# Recognizing a charged helical face of SUS1

A binder to this site on SUS1, a transcription and mRNA export factor from Tremellomycetes, had to reconcile two kinds of chemistry. The helices presented flexible lysines and arginines beside acidic and aliphatic side chains, so charges needed partners while nonpolar surface needed cover. The binder was a nanobody, and each mutant was built from the best design so far, the incumbent. All structures, and all gains, losses and ties, were computational estimates rather than measurements.

Target sequence: MSQTTTPDEATLNAIRQRLMETGDWERIQKLLRAHLEESGWVDDLKDLAKERARAQEMPNLEALVKEISENAAGMVNESVRRDVTVEIESVLDREVDQA

Starting nanobody, numbered sequentially rather than by an antibody scheme: QVQLQESGGGLVQAGGSLRLSCAASGSTDGILLTGWYRQAPGKLRELVAAIFDDGSTEYADSVKGRFTISRDNAKNTVYLQMNSLKAEDTAVYYCNALRVTASGIFNYWGQGTQVTVSS

Co-folded model of the target and the binder:
């Protein structure tokens, strides 16, 4: 059984719940948000949103939100992905060792 | 969560003026744009005017030169000054805010305020 390739949804939910109980979930989310802001990710999303809103003849804000949201993950700086992944791995190593 | 509260609607004669207000409260950091939309009976909701966080503005062609959108950041309030009103401007006016943060992208609507322009 591969434990590292594609965890199922039940396993992911259990890990999330444990991280929420320990406070690690909130800490990781805060770390991610801080890195995203520092990298200019929020500003890049704002620029994309302005570009798309101005290009539309009759803008549909629900469609705009969906379009921006679909692009958001791909706009994450690679260094942010790496730094947050390292922290997630560190937290998961501690939680597995304690299990 | 952002709460938007519109005010300033009412009945006005053609050629008259009204000023709409949209006061934002709650988590207002990251508001990228605030806009006014309107919907007349039997018609689709349409953009009237929008103001972006950098102060730039957009207007529907039908209101250019007559309507002005502005913002008071100290009050978290966006205004729509409507001059030279026409019967065709009769609609429910809705305030909308698009908020972009590292935590998410959120779209908020007010309850609407009625503007009625009599001939």
């Amino acid at each position: 059984m591969s434990q590292t390739t594609t965890p199922d949804e039940a396993t992911l939910n259990a890990i999330r719940q444990r991280l929420m109980e320990t406070g690690d979930w909130e800490r990781i989310q805060k770390l991610l948000r801080a890195h995203l802001e520092e990298s200019g990710w929020v500003d890049d999303l704002k620029d994309l949103a302005k570009e798309r809103a101005r290009a539309q003849e009759m803008p549909n804000l629900e469609a705009l939100v969906k379009e921006i949201s679909e692009n958001a993950a791909g706009m994450v700086n690679e260094s942010v992905r790496r730094d947050v992944t390292v922290e997630i791995e560190s937290v998961l190593d501690r939680e597995v060792d304690q299990a | 969560q952002v709460q938007l509260q519109e005010s300033g609607g009412g009945l006005v004669q053609a050629g008259g003026s009204l000023r709409l207000s949209c006061a934002a409260s709650g988590s207002t950091d990251g508001i990228l744009l605030t806009g006014w939309y309107r919907q007349a009976p039997g018609k689709l909701r349409e953009l009237v005017a929008a103001i972006f966080d950098d102060g730039s503005t957009e207007y529907a062609d039908s209101v250019k030169g007559r309507f002005t959108i502005s913002r008071d950041n100290a009050k978290n309030t966006v205004y729509l000054q409507m001059n030279s009103l026409k019967a065709e401007d009769t609609a429910v006016y809705y305030c909308n805010a698009l908020r972009v943060t590292a935590s998410g992208i959120f779209n908020y609507w007010g309850q609407g305020t009625q503007v009625t322009v009599s001939s």

## The CDR2 edge, the CDR3 tip and CDR1

The first mutation, E58K, reversed the charge of a CDR2 glutamate that formed a salt bridge with target R54. The mutant was predicted to be better able to bind and became the incumbent. The lysine donated hydrogen bonds to the backbone of target R54 and Q56. Carbonyls exposed at the end of a helix welcome a positive group, which probably outweighed the lost ion pair.

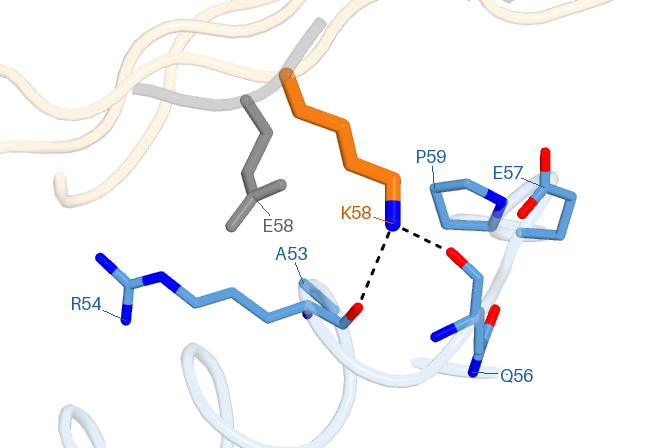
E58K beside target R54, Q56 and E57, with the old side chain gray, the new one orange and target residues blue. Only one of the repeated predictions is pictured each time, with dashes for its possible hydrogen bonds; the text follows the consensus of the predictions, so the two can differ.

A102D placed an acid in CDR3, where alanine had rested against target R33 and E37. The calculations put it far below the incumbent. The aspartate lay near target E37 without pairing with the arginine, suggesting uncompensated repulsion.

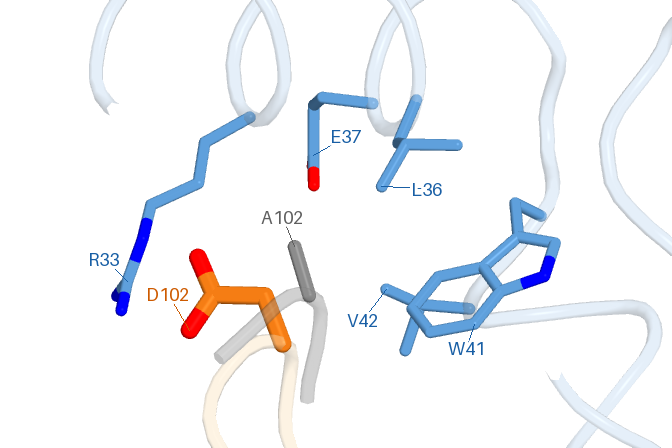
A102D with target R33 and E37.

L32F enlarged a CDR1 leucine lying against target K46 and K50. Of the incumbent and this mutant, the better predicted binder was the mutant, which was carried forward. The ring also reached target A49, and binder V100 gained contact with target V42. Lysines have long hydrocarbon stems, which a flat ring may have covered well.

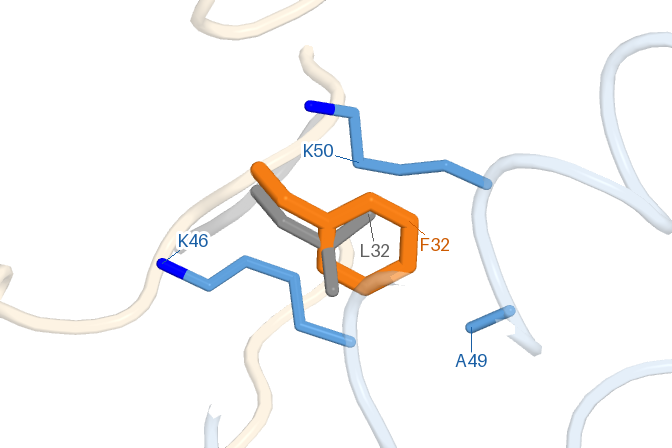
L32F with target K46, A49 and K50.

## The basic patch and the CDR3 flank

D53E lengthened the binder aspartate that bridged target K46 and K50. The mutant was expected to bind less well. Both salt bridges survived, so the contacts did not explain the decline, although a longer chain may cost more to immobilize.

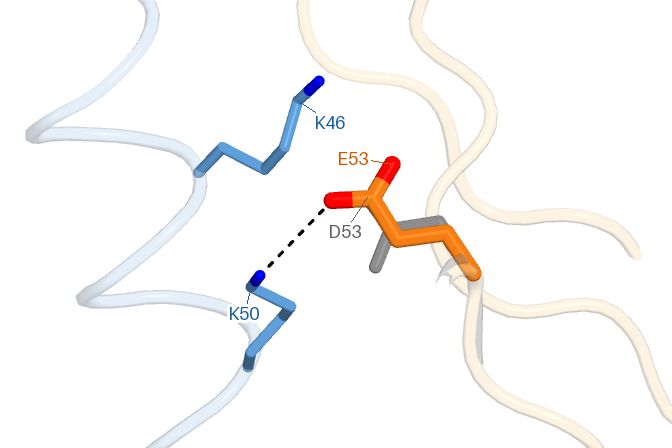
D53E with target K46 and K50.

D54F+N107Y replaced an aspartate by then paired with target R54 and an asparagine that only grazed target L61 and V65. Modelling placed the mutant far beneath the incumbent. No reliable binding arrangement emerged, and loss of the charge could not be separated from the added bulk.

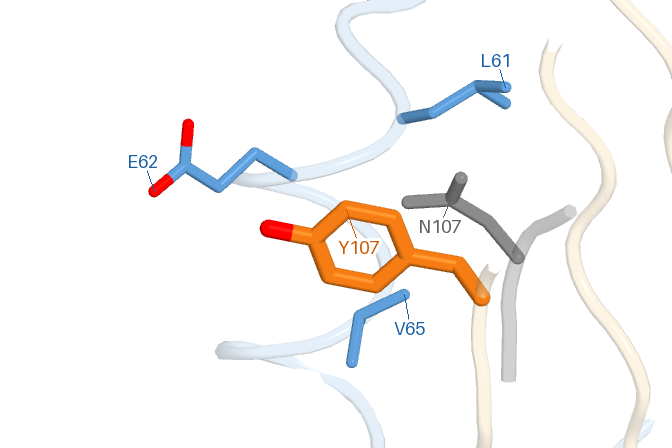
N107Y with target L61, E62 and V65.

D53N+S56Y neutralized the acid between target K46 and K50 and replaced a serine hydrogen-bonded to target R54. The incumbent was by far the better predicted binder. The asparagine hardly reached the lysines, while the tyrosine leaned on the arginine without the hydrogen bond. Lost polar pairing was a plausible cause, but neither mutation was tested alone.

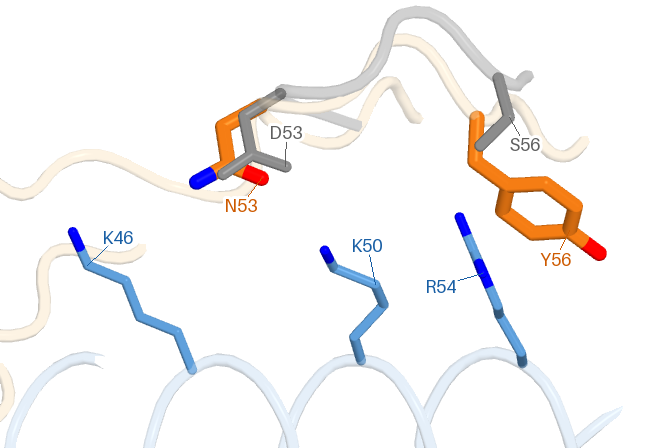
D53N+S56Y with target K46, K50 and R54.

S103Q+N107F enlarged two CDR3 residues in marginal contact, the serine with target R33 and the asparagine with target L61 and V65. Predicted binding fell sharply. Again the complex could not be modelled dependably. Both mutants with a ring at binder position 107 had behaved this way, hinting at crowding, though each carried a second mutation.

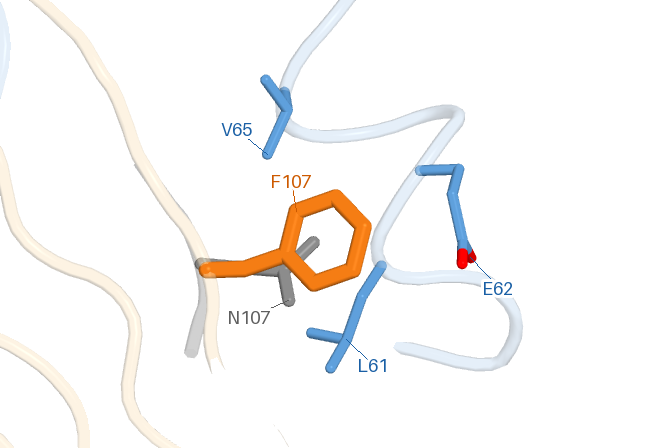
N107F with target L61, E62 and V65.

S103F changed only the serine at the fringe of target R33. The computed comparison put it below the incumbent. The ring settled against the arginine, but this added contact apparently did not repay placing a hydrophobic group at a polar edge.

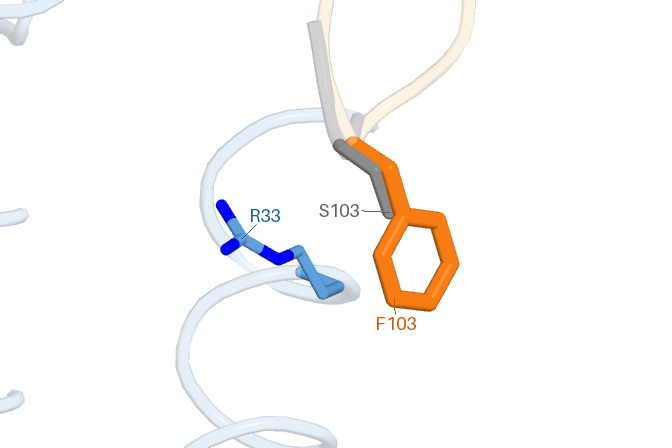
S103F with target R33.

## The centre of CDR2 and the CDR3 turn

F52Q made a polar residue of the phenylalanine spread across target K50, A53 and R54. The predictions strongly preferred the incumbent. Glutamine hydrogen-bonded to target R54, but the nonpolar cover disappeared, as did the bond from binder S56 to that arginine. A polar contact seemed a poor substitute for the ring.

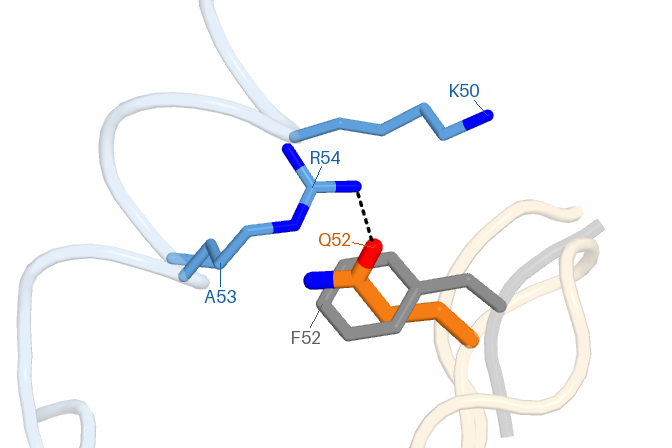
F52Q with target K50, A53 and R54.

F52W offered the same three target residues a larger ring. This mutant was predicted to be less able to bind. Tryptophan kept the phenylalanine's partners, but binder K58 lost a hydrogen bond it had been making to the backbone of target A53. The extra bulk may have disturbed its neighbour.

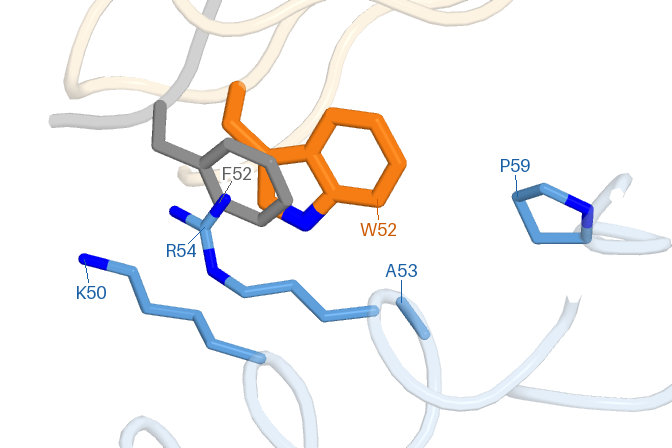
F52W with target K50, A53 and R54.

K58V+A102V replaced the lysine bonded to the target backbone at A53 and Q56, along with the alanine against target R33 and E37. The calculations ranked it far below the incumbent. Binder V58 could make no such bonds and merely brushed target P59. Binder V102 additionally reached target V42, while binder F52, V100 and I105 each lost contact with part of the site. Either mutation could have been responsible.

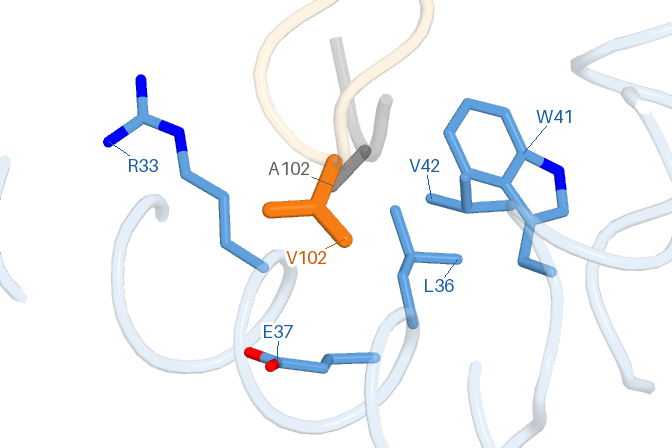
A102V with target R33, E37 and V42.

T101K introduced a charge where threonine had skimmed target W41 and V42. Of the two designs, the incumbent was the better predicted binder. The lysine remained just as peripheral, and the contacts offered no clear explanation.

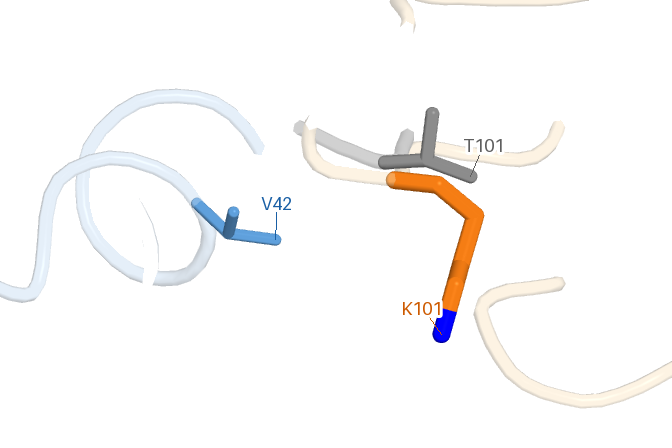
T101K with target V42.

F32I+T101A exchanged the ring over target K46, A49 and K50 for a branched chain and shortened the same outlying threonine. Binding was expected to be about unchanged, and the incumbent stayed. Isoleucine retained the ring's partners, and alanine stayed on the margin. Unless the effects cancelled, position 32 needed suitable nonpolar coverage rather than aromaticity itself.

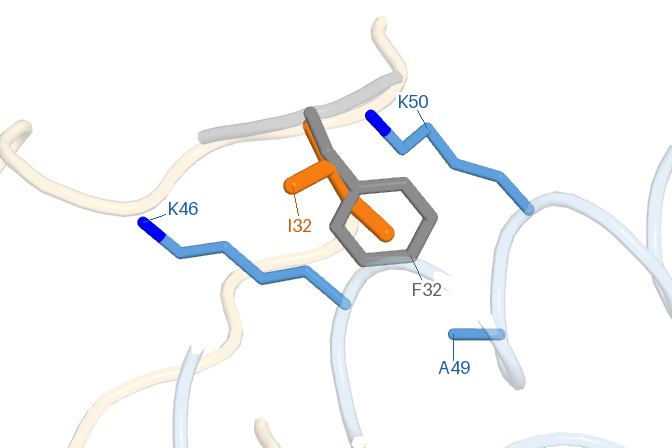
F32I with target K46, A49 and K50.

## The aliphatic patch and the lysine-rich helix

S103R+N107V revisited the serine near target R33 and the asparagine loosely facing target L61 and V65. Modelling placed this mutant above the incumbent, which it replaced. Valine fitted against target L61, E62 and V65, and binder Y37 gained a hydrogen bond to the backbone of target P59. The new arginine lay along target R33 despite their like charges. A compact hydrophobe on an aliphatic patch was an attractive explanation, but the credit belonged to the pair.

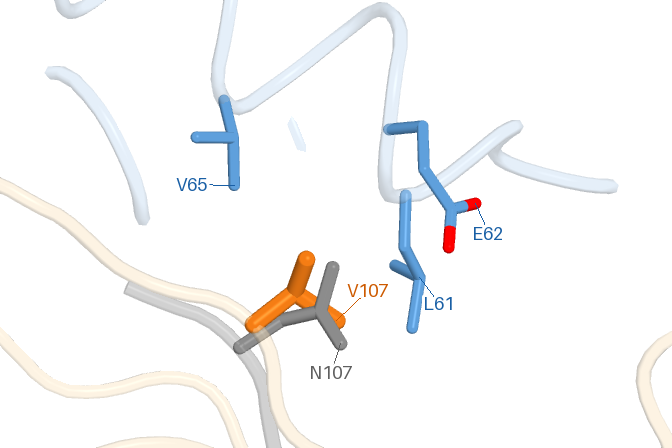
N107V with target L61, E62 and V65.

F52P put proline in place of the ring covering target K50, A53 and R54. The incumbent was much the better predicted binder. Proline touched only target K50, while binder D53 lost its bridge to target K46 and binder S56 its bond to target R54. Reduced coverage and a constrained backbone probably both contributed.

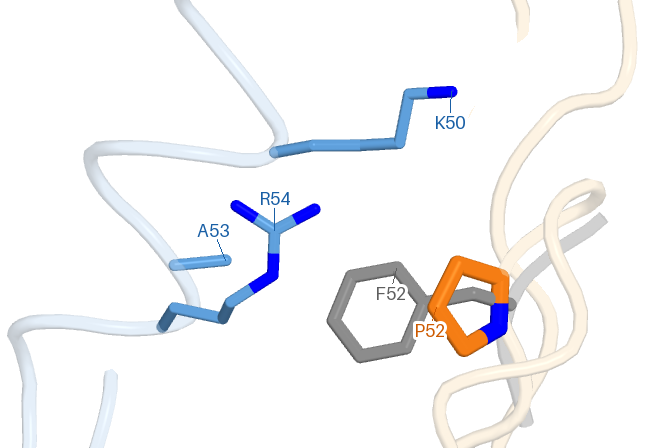
F52P with target K50, A53 and R54.

D54E extended the binder acid paired with target R54. The mutant was predicted to bind about equally well and was not adopted. Glutamate bridged target K50 as well, but exposed salt bridges often yield little once the cost of shedding water is paid.

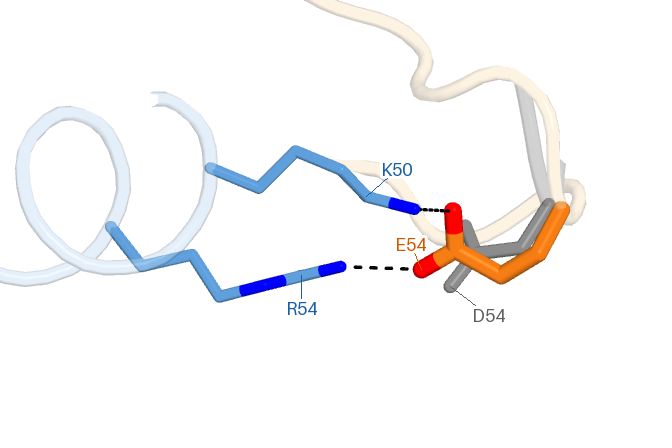
D54E with target K50 and R54.

N96V+G104Y altered an asparagine against target L61 and a glycine just within reach of target W41 and L45. The computed ranking left it far below the incumbent. Valine still met the leucine, tyrosine found no lasting partner, and binder W109 lost its hydrogen bond to target E62. Replacing glycine may have distorted CDR3, though its effect was not isolated.

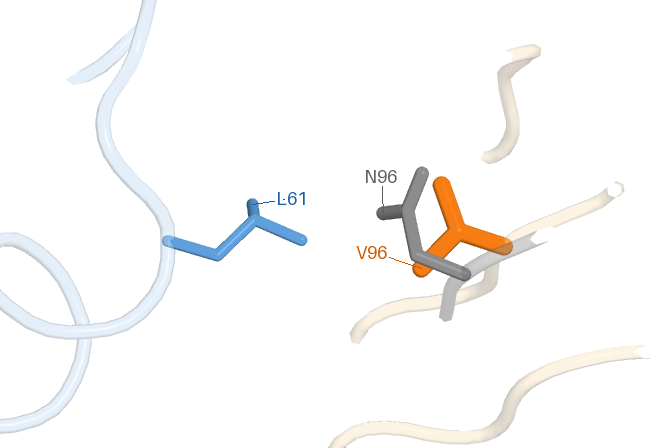
N96V with target L61.

F52L kept a hydrophobe, but no ring, where phenylalanine spanned target K50, A53 and R54. The predictions again favored the incumbent by a wide margin. Leucine reached only target K50, and binder D53 lost its bridge to target K46. Together, the substitutions here suggested that phenylalanine's size and flatness both covered the helix and accommodated the surrounding polar contacts.

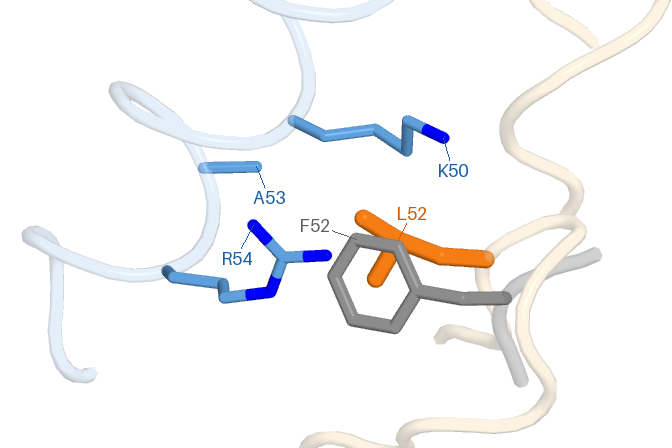
F52L with target K50, A53 and R54.

D54E+V100T combined lengthening of the acid at target R54 with a hydroxyl on the residue nestled among target V42, L45 and K46. Predicted binding was essentially unchanged, so the incumbent remained. Glutamate again bridged target K50 and R54, while threonine kept target L45 and K46 but not V42. Since D54E alone was neutral, the similarly shaped threonine appeared to be tolerated.

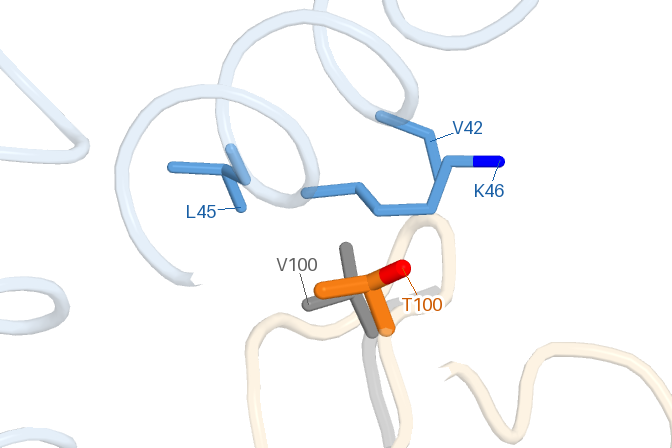
V100T with target V42, L45 and K46.

## The interface as a whole

The best design carried L32F+E58K+S103R+N107V. It was predicted to bind far better than the starting nanobody, with a confidently modelled interface.

Final sequence: QVQLQESGGGLVQAGGSLRLSCAASGSTDGIFLTGWYRQAPGKLRELVAAIFDDGSTKYADSVKGRFTISRDNAKNTVYLQMNSLKAEDTAVYYCNALRVTARGIFVYWGQGTQVTVSS

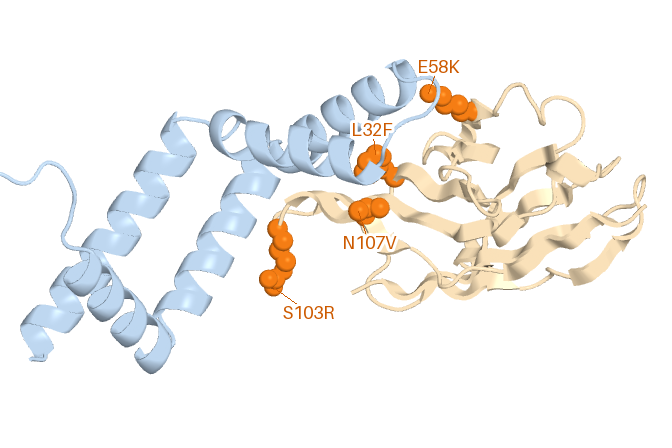
The final complex, with the target pale blue, the binder pale orange and side chains differing from the start as orange spheres.

Along the target's basic helix, the predictions favored nonpolar cover bordered by acids. Binder position 52 was exacting, with phenylalanine preferred to every alternative tried, whereas position 32 accepted phenylalanine or, apparently, isoleucine. Aspartate suited binder position 53 between target K46 and K50, and either acid served at 54. At the end of that helix, lysine at binder position 58 was favored for reaching the target backbone.

In CDR3, the predictions favored compact side chains: valine or threonine at 100, alanine at 102, and valine at 107, the last in company with R103. Binder Y37, I105 and W109 completed the cover of the surface around target L61 and V65, although they were never varied. The predictions disfavored an acid at binder position 102 beside target E37, lysine at 101 and phenylalanine at 103. More tentatively, because the evidence came from double mutants, they argued against rings at 104 or 107 and against neutralizing the CDR2 acids.